Substitutions in a nanobody against YhbY

The target was the ribosome assembly RNA-binding protein YhbY from a Porticoccaceae bacterium.

Target sequence: MCTNNISKKYLRSLGHKLKPIVFISKNGLSENIKTEIVDAIERHELIKIKIASNCRVEKSRLSKQICEENNAKLIQEIGSIILIFRSSHNPNPKLSNLLRMRDKT

Starting nanobody, numbered sequentially along the chain: QVQLVESGGGLVQAGGTLKLSCAASGSSISDYLVAWYRQAPGKQRELVASITYQGTTLYADSVKGRFTISKDNAENTLYLRMNSLKPEDTAVYYCKAREWEEDGNVDYWGQGTQVTVSS

Here is the predicted structure of the unmutated complex.
Amino acid sequence: MCTNNISKKYLRSLGHKLKPIVFISKNGLSENIKTEIVDAIERHELIKIKIASNCRVEKSRLSKQICEENNAKLIQEIGSIILIFRSSHNPNPKLSNLLRMRDKT
Amino acid sequence: QVQLVESGGGLVQAGGTLKLSCAASGSSISDYLVAWYRQAPGKQRELVASITYQGTTLYADSVKGRFTISKDNAENTLYLRMNSLKPEDTAVYYCKAREWEEDGNVDYWGQGTQVTVSS
């Protein structure tokens, strides 16, 4: 499937149904959390990450760092949650939130 | 649910090499985020290396260039090759597998294997 032209609006609609699967504590991006993010985005392409910090400047910095380090696109920010996307070259239809959810919307 | 058993630890001189194994049973490790951790006396358990679902490896700065994490899905085994060992690498080494579930993530741990590096 070609994913180059997937709109942010469509990705937000898919994301509405997702739960956060990575949780960042007040201590930020530990090596543990970095490995969790890489693994999660590889599996699912579209993921939600919950950030414990209430400071928008701090959230914006973490969000930018996460997207840059993972070559991911920021799709949406919802309070303490961010929705990020990175397409896989050959995504698994059973794991990708893009592929497994397209027939249900 | 996965069961993890580490082996391959022992006493080695500084500069030496060891290869740790983590044999998994009950489930395939290909379904998990898998990692090696270590805990030295009086210190907190720390991440050493991990392999993601698609095989992306991540290493702690203290072991980069010296340690290599790998897995063999057919043998259902995670490995850690440790080269250029230093006394500071002395610790109990643990294997971890992380399962992603809707209700929360579950970590499975092995019992650990002792690595001791003498000067």

All structures and binding effects described here were computed rather than measured.

The first variant combined Asp31→Lys in the nanobody's CDR1 with Tyr53→Ala in CDR2. Asp31 had a backbone hydrogen bond to target Arg43, while Tyr53 lay against target Arg43 and Leu95 and hydrogen-bonded to Asp39 and Asn92. The predicted effect on binding was neutral, so the starting design remained the current lead. Lys31 kept the backbone bond, but Ala53 only grazed Arg43, and binder Gln54 lost its backbone bond to target Glu42. The contacts did not explain why these losses cost so little.

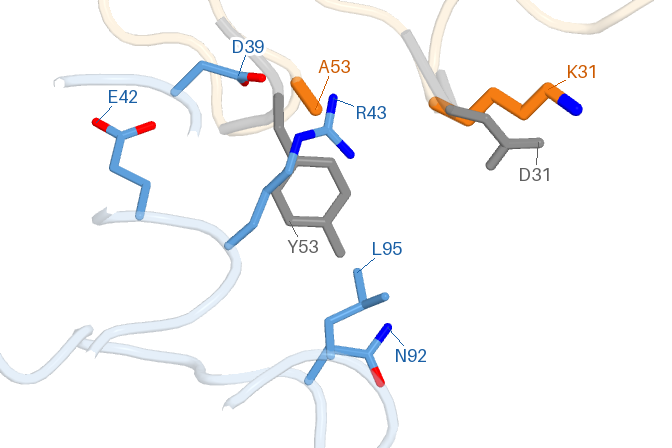
Tyr53→Ala and Asp31→Lys near target Asp39, Arg43 and Asn92, with old side chains gray, new ones orange and target residues blue. In every panel, a dashed line is a polar contact in that particular model; only those that persist from model to model count as bonds in the text.

Tyr53→Phe was next paired with Gln54→Ile, replacing a glutamine that hydrogen-bonded to target Glu42. Predicted affinity was reduced, and no reliable binding pose emerged. Both substitutions removed polar groups, which may have suited this charged patch poorly.

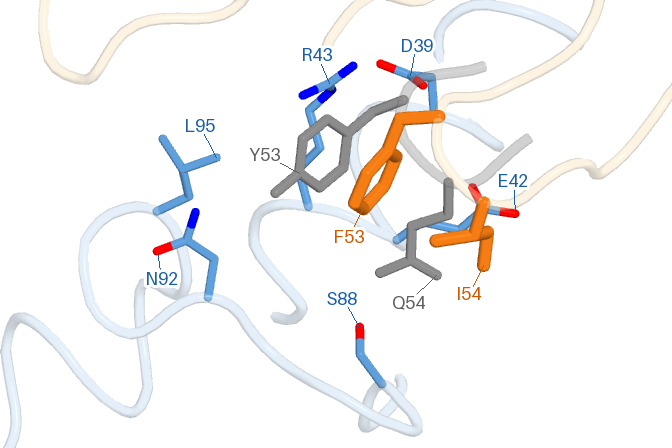
Tyr53→Phe and Gln54→Ile near target Glu42, Arg43 and Asn92.

Ser50→Asp and Tyr53→Asp changed the tyrosine again, along with a CDR2 serine hydrogen-bonded to target Thr35. They made modelled binding much weaker and left the pose uncertain. The added carboxylates were probably repelled by Asp39 and Glu42 on the target's helix.

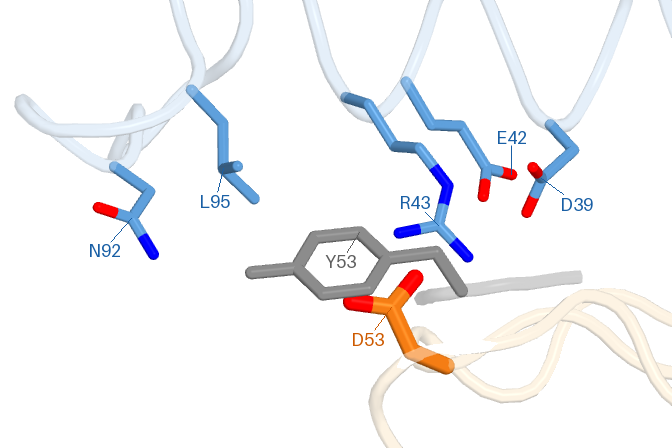
Tyr53→Asp overlaid on the earlier pose, near target Asp39, Glu42 and Arg43.

Another variant joined Gln54→Arg, beside target Glu42, with Trp100→Tyr in CDR3. The tryptophan had rested on target Ile21, Glu36, Ala40 and Arg43 and hydrogen-bonded to Asp39. The computed effect was favorable, and this became the current lead. Arg54 kept a backbone bond to Glu42 and reached target Ser88 and the Asn90 backbone, while Tyr100 preserved the Asp39 bond. Binder Tyr32 and Tyr53 gained backbone bonds to target Arg43 and Glu42, respectively. Arginine's reach and charge plausibly helped, though neither substitution was tested alone.

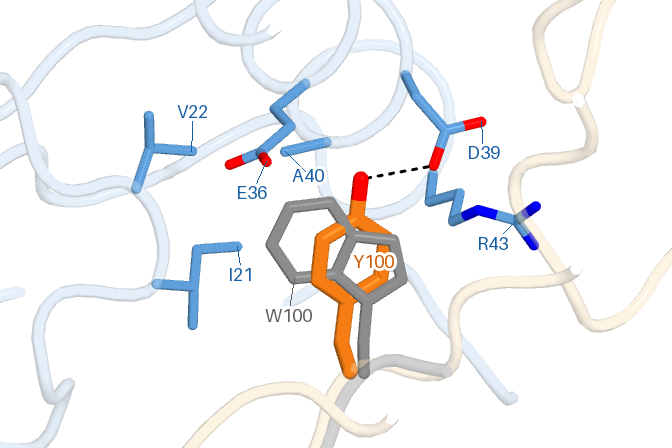
Trp100→Tyr near target Ile21, Glu36, Asp39 and Arg43.

Leu33→Asn, Tyr100→Lys and Asn105→His followed. In CDR1, Leu33 had sat against target Thr35, Glu36 and Asp39; in CDR3, Tyr100 bonded to Asp39 and Asn105 brushed Ile21 and Glu36. Predicted affinity fell sharply, with no dependable pose. Losing both the leucine and the aromatic ring probably stripped nonpolar cover from the target's helix.

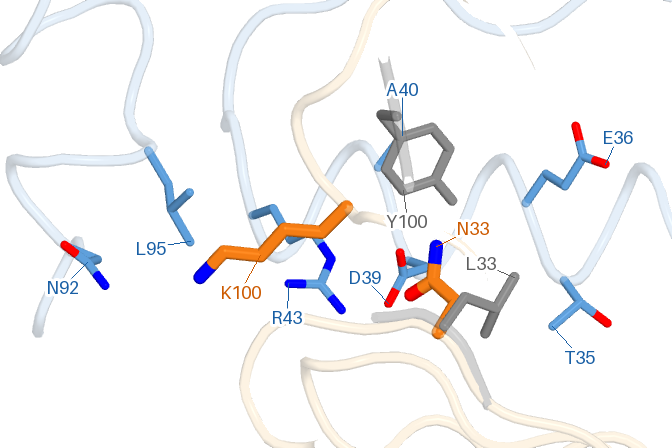
Tyr100→Lys and Leu33→Asn overlaid on the earlier pose, near target Thr35, Glu36 and Asp39.

Leu33→Asn was then combined with Tyr53→Asn, altering the residues against target Thr35 and Leu95, respectively. The pair made predicted binding far weaker, and the complex could not be modelled with confidence. Since alanine had been tolerated at position 53, the leucine's loss was the likelier cause.

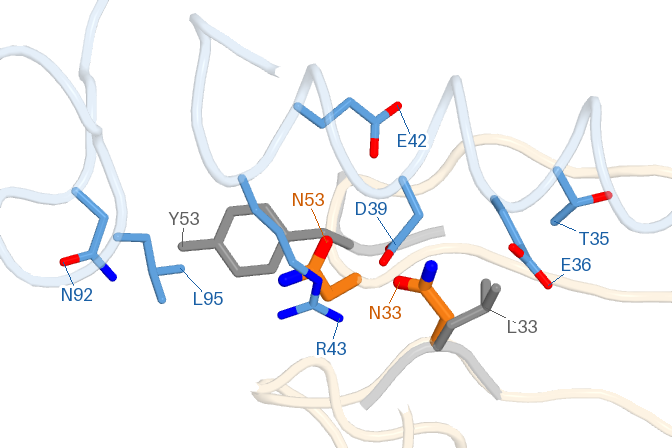
Tyr53→Asn and Leu33→Asn overlaid on the earlier pose, near target Thr35, Asp39 and Leu95.

Ser30→Ile in CDR1 came with Asp107→Asn in CDR3. Ser30 had a backbone bond to target Arg43, and Asp107 had no lasting target contact. The predicted effect was favorable, and both entered the current lead. Their contacts were unchanged and did not explain the gain, although removing a negative charge may have helped against an acidic surface.

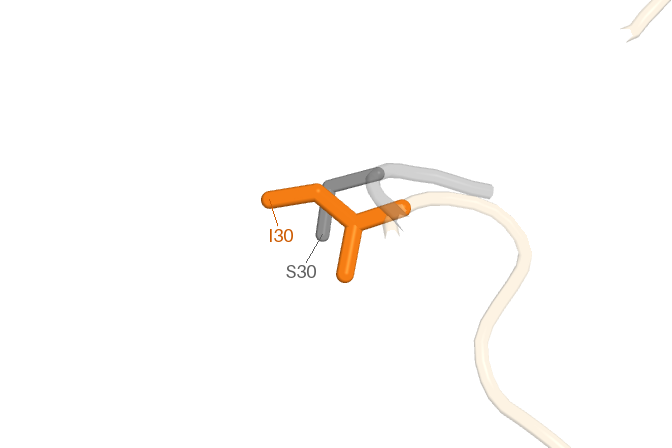
Ser30→Ile, with no target residue close enough to be drawn.

Leu58→Asn and Tyr100→Arg replaced a CDR2 leucine resting on target Glu31 and the tyrosine that now touched Ile21 and bonded to Glu36 and Asp39. Computed affinity was greatly reduced, and no convincing pose was found. As with lysine, a positive charge at position 100 seemed a poor substitute for a ring, perhaps because target Arg43 lay nearby, though Asn58 may have contributed.

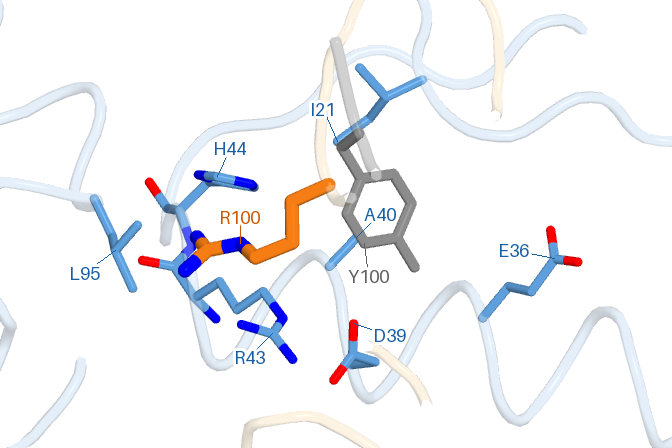
Tyr100→Arg overlaid on the earlier pose, near target Ile21, Asp39 and Arg43.

Leu33→Ala shortened the leucine lying on the target's helix, while Arg98→Phe replaced a CDR3 arginine salt-bridged to target Glu36. Together they made modelled binding much weaker, without a settled pose. Alanine probably left a gap, and a rigid ring may have fitted poorly beside it.

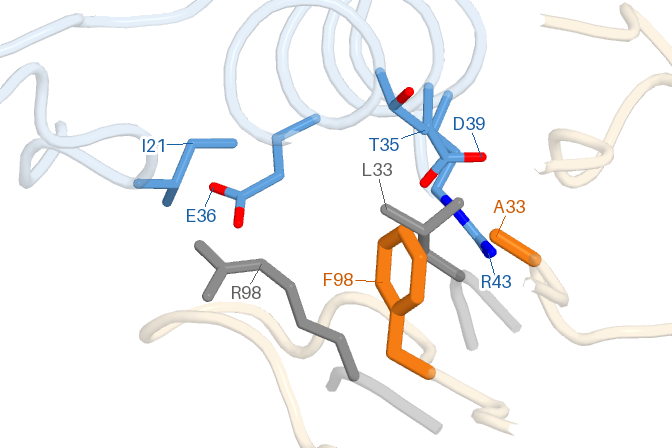
Leu33→Ala and Arg98→Phe near target Thr35, Glu36 and Asp39.

Asp31→Pro and Leu58→Ile changed residues that skimmed target Arg43 and leaned on target Glu31, respectively. The predicted effect was strongly detrimental. Ile58 met target Thr35 and Val38, binder Leu47 and Ser50 gained contacts, and Pro31 made a backbone bond to Arg43. However, binder Ile30 and Tyr32 lost their own bonds to Arg43, and Tyr53 no longer lay against target Glu42. Proline's constrained backbone may have distorted CDR1.

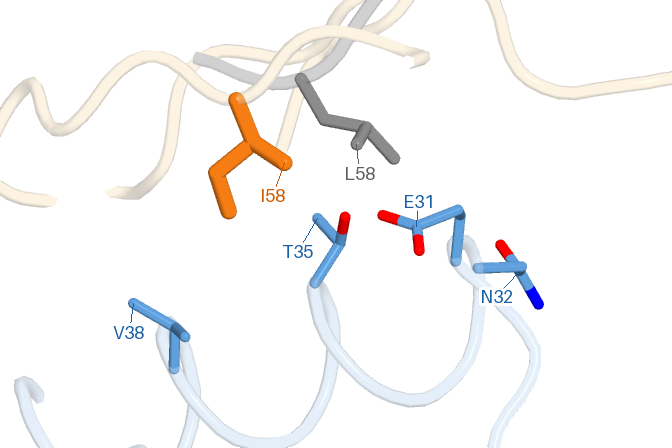
Leu58→Ile near target Glu31, Thr35 and Val38.

Asp31→Glu, Thr56→Gly and Arg98→Thr were tested together. Asp31 lay at the edge of target Arg43, Thr56 in CDR2 touched Val38 and bonded to Glu42, and Arg98 paired with Glu36. Predicted affinity was reduced. The new glutamate remained peripheral, while Gly56 and Thr98 made no consistent contact, presumably being too short to reach the helix.

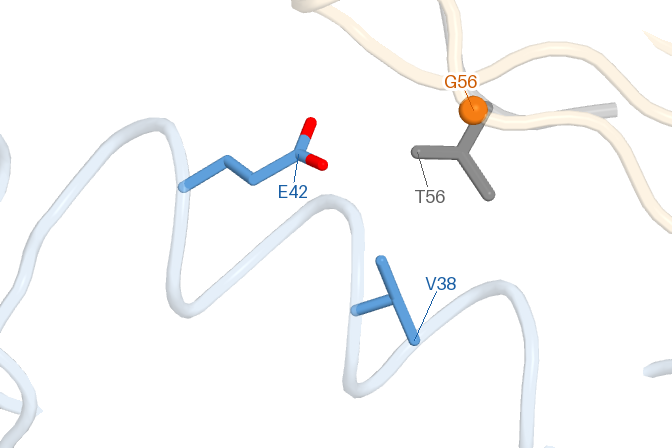
Thr56→Gly near target Val38 and Glu42.

Thr52→Tyr and Glu102→Tyr introduced rings into CDR2 and CDR3. Thr52 had nestled against target Val38 and Asp39 and bonded to Glu42, whereas Glu102 only brushed Lys19. The substitutions made computed binding far weaker, and the pose was unresolved. Tyrosine was probably too bulky for the threonine's close fit.

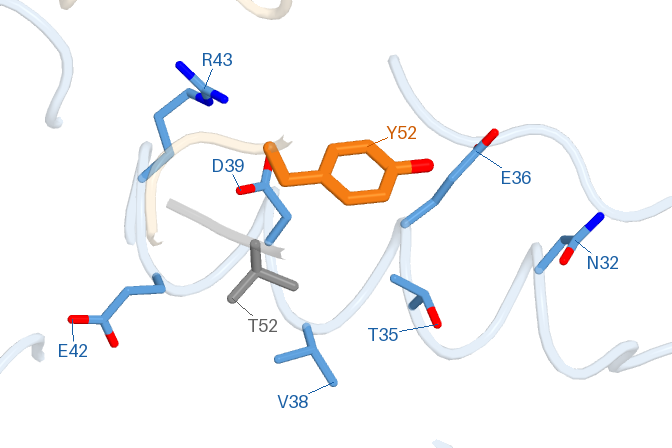
Thr52→Tyr near target Val38, Asp39 and Glu42.

Arg54→Asp, at the residue contacting target Glu42, Ser88 and Asn90, accompanied Tyr100→Trp, at the ring bonded to Asp39. The predicted effect was severely detrimental, with no trustworthy pose. Tryptophan had been accommodated in the starting design, so repulsion between Asp54 and Glu42 was the more plausible explanation.

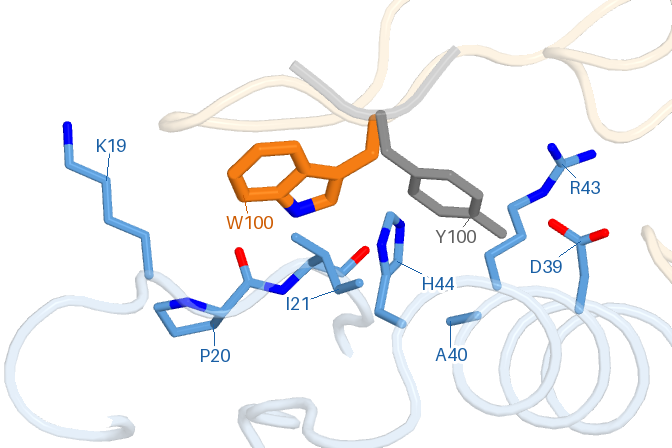
Tyr100→Trp overlaid on the earlier pose, near target Ile21, Asp39 and Arg43.

Another variant carried Ser28→Ala in CDR1 with Arg98→Leu and Asp103→Gly in CDR3. Of the old residues, only Arg98 had a persistent contact, its salt bridge to target Glu36. Predicted affinity improved, and this became the current lead. Leu98 still lay against Glu36, Gly103 grazed target Phe23, and Ala28 stayed clear. Binder Glu102 gained a salt bridge to target Lys19, perhaps because glycine let the loop adjust. The bridge at position 98 thus appeared dispensable here, although credit could not be given to any one substitution.

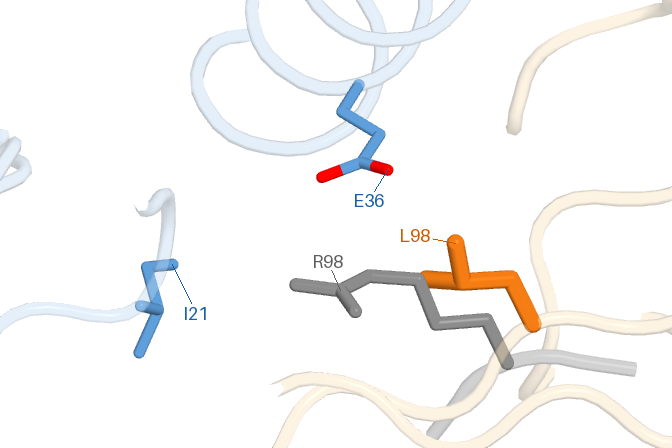
Arg98→Leu near target Ile21 and Glu36.

Ile29→Leu changed a CDR1 residue without stable target contacts, and Glu102→Asp shortened the partner of target Lys19. They made predicted binding essentially no different, and neither was kept. Leu29 stayed off the target and Asp102 retained the bridge, suggesting that either acidic side chain could reach the flexible lysine.

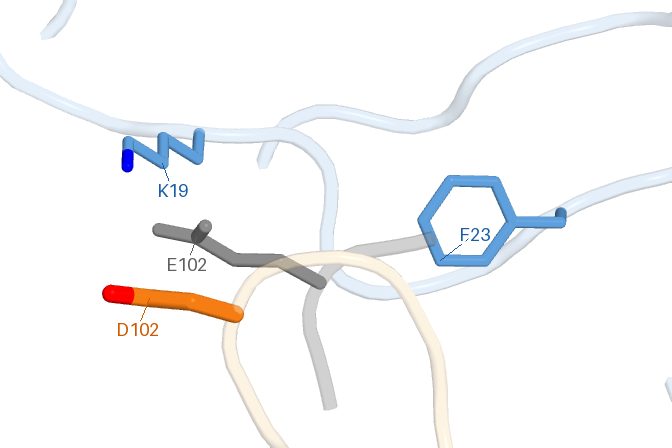
Glu102→Asp near target Lys19 and Phe23.

Leu33→Thr, Tyr53→Arg and Asn105→Leu altered the leucine over target Thr35, the tyrosine against Arg43 and Leu95, and an asparagine now hydrogen-bonded to Glu36. The computed effect was highly detrimental, and no clear pose formed. Threonine probably covered the helix less well, and Arg53 may have been repelled by Arg43.

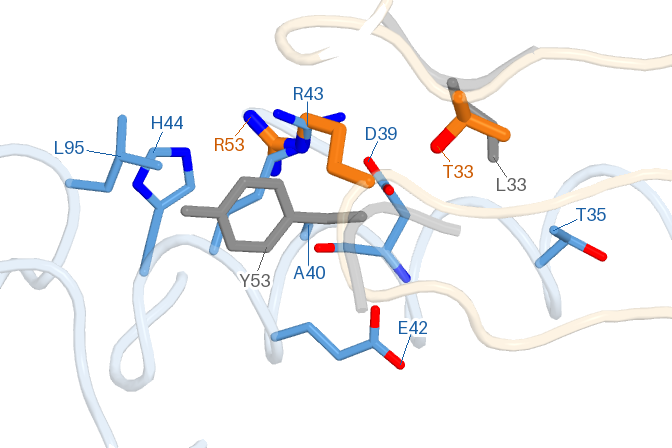
Tyr53→Arg and Leu33→Thr overlaid on the earlier pose, near target Thr35, Asp39 and Arg43.

Tyr53→Asp, Arg54→Glu and Leu58→Val all fell in CDR2. Tyr53 and Arg54 had both bonded to target Glu42, while Leu58 lightly touched Glu31 and Thr35. Predicted affinity dropped steeply, leaving the pose in doubt. Acidic side chains facing the target's Asp39 and Glu42 were again the likely problem.

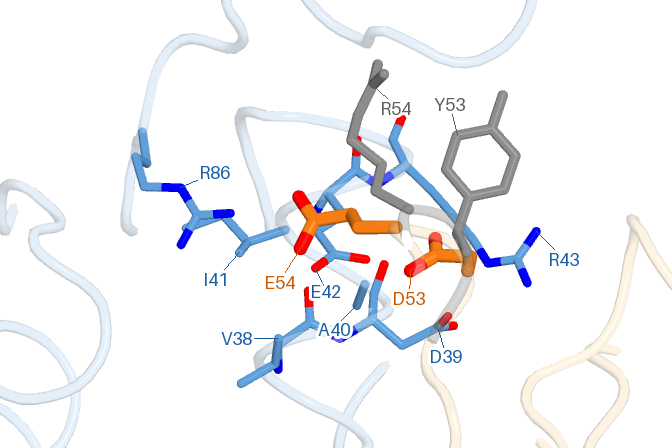
Arg54→Glu and Tyr53→Asp overlaid on the earlier pose, near target Asp39, Glu42 and Arg43.

Glu102→Asp returned with Asn105→Thr, changing the partners of target Lys19 and Glu36. The pair made modelled binding about the same, so the current lead stood. Asp102 held the salt bridge, while Thr105 lost the hydrogen bond, which apparently contributed little.

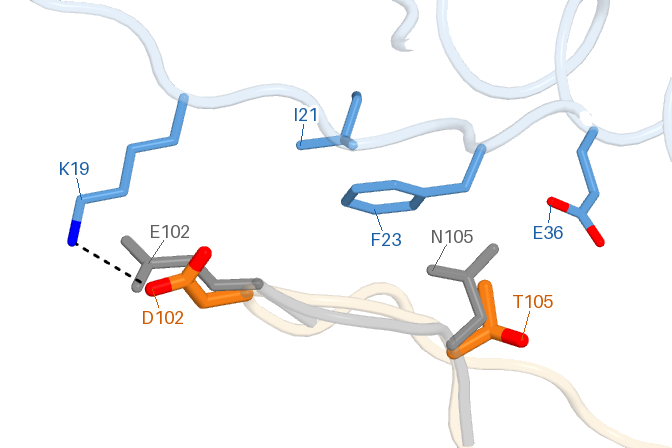
Glu102→Asp and Asn105→Thr near target Lys19, Ile21 and Glu36.

Leu58→Ile and Asn105→Thr replaced the leucine skirting target Glu31 and Thr35 and the asparagine bonded to Glu36. The predicted effect was neutral, and neither was carried forward. Ile58 settled against Thr35, and Thr105 grazed target Ile21 and Glu36. This tolerance of isoleucine pointed toward proline as the trouble in their earlier pairing.

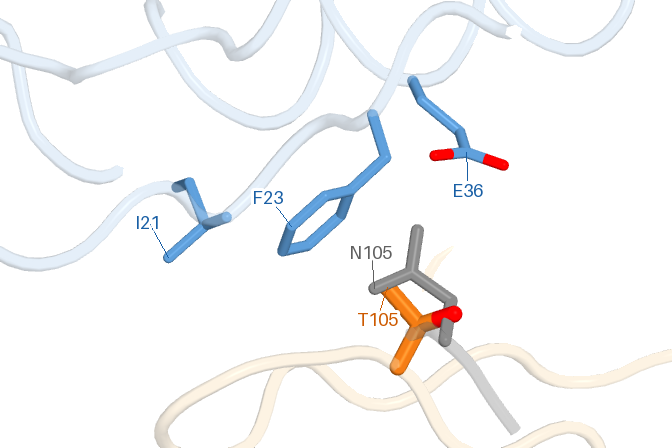
Asn105→Thr near target Ile21, Phe23 and Glu36.

The best design overall carried Ser28→Ala, Ser30→Ile, Gln54→Arg, Arg98→Leu, Trp100→Tyr, Asp103→Gly and Asp107→Asn. It was predicted to bind far better than the starting nanobody, with moderate confidence in the modelled interface.

Final sequence: QVQLVESGGGLVQAGGTLKLSCAASGSAIIDYLVAWYRQAPGKQRELVASITYRGTTLYADSVKGRFTISKDNAENTLYLRMNSLKPEDTAVYYCKALEYEEGGNVNYWGQGTQVTVSS

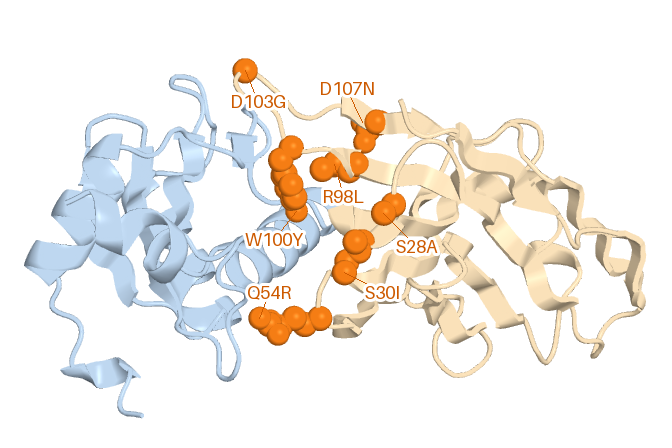
The final complex, with the target pale blue, the binder pale orange and side chains that differ from the start as orange spheres.

The predictions favored a binder that covered the target's largely acidic helix from Thr35 to Arg43. On the binder, that meant leucine at 33, small hydroxyl-bearing threonines at 52 and 56 beside target Val38 and Glu42, and an aromatic ring at 100 that could hydrogen-bond to target Asp39. Arg54 extended the interface to target Ser88 and Asn90, and binder Tyr53 made broad contacts, although alanine was tolerated there in one pairing. Leucine served at 98, either acidic residue at 102 paired with target Lys19, and positions 58 and 105 accepted conservative changes.

Because substitutions came in groups, the warnings remained inferences. The predictions disfavored acidic residues at binder positions 50, 53 and 54, smaller or more polar residues at 33, bulk at 52, glycine at 56 and lysine or arginine at 100. They also argued against proline at 31, where neighboring CDR1 backbone groups held target Arg43.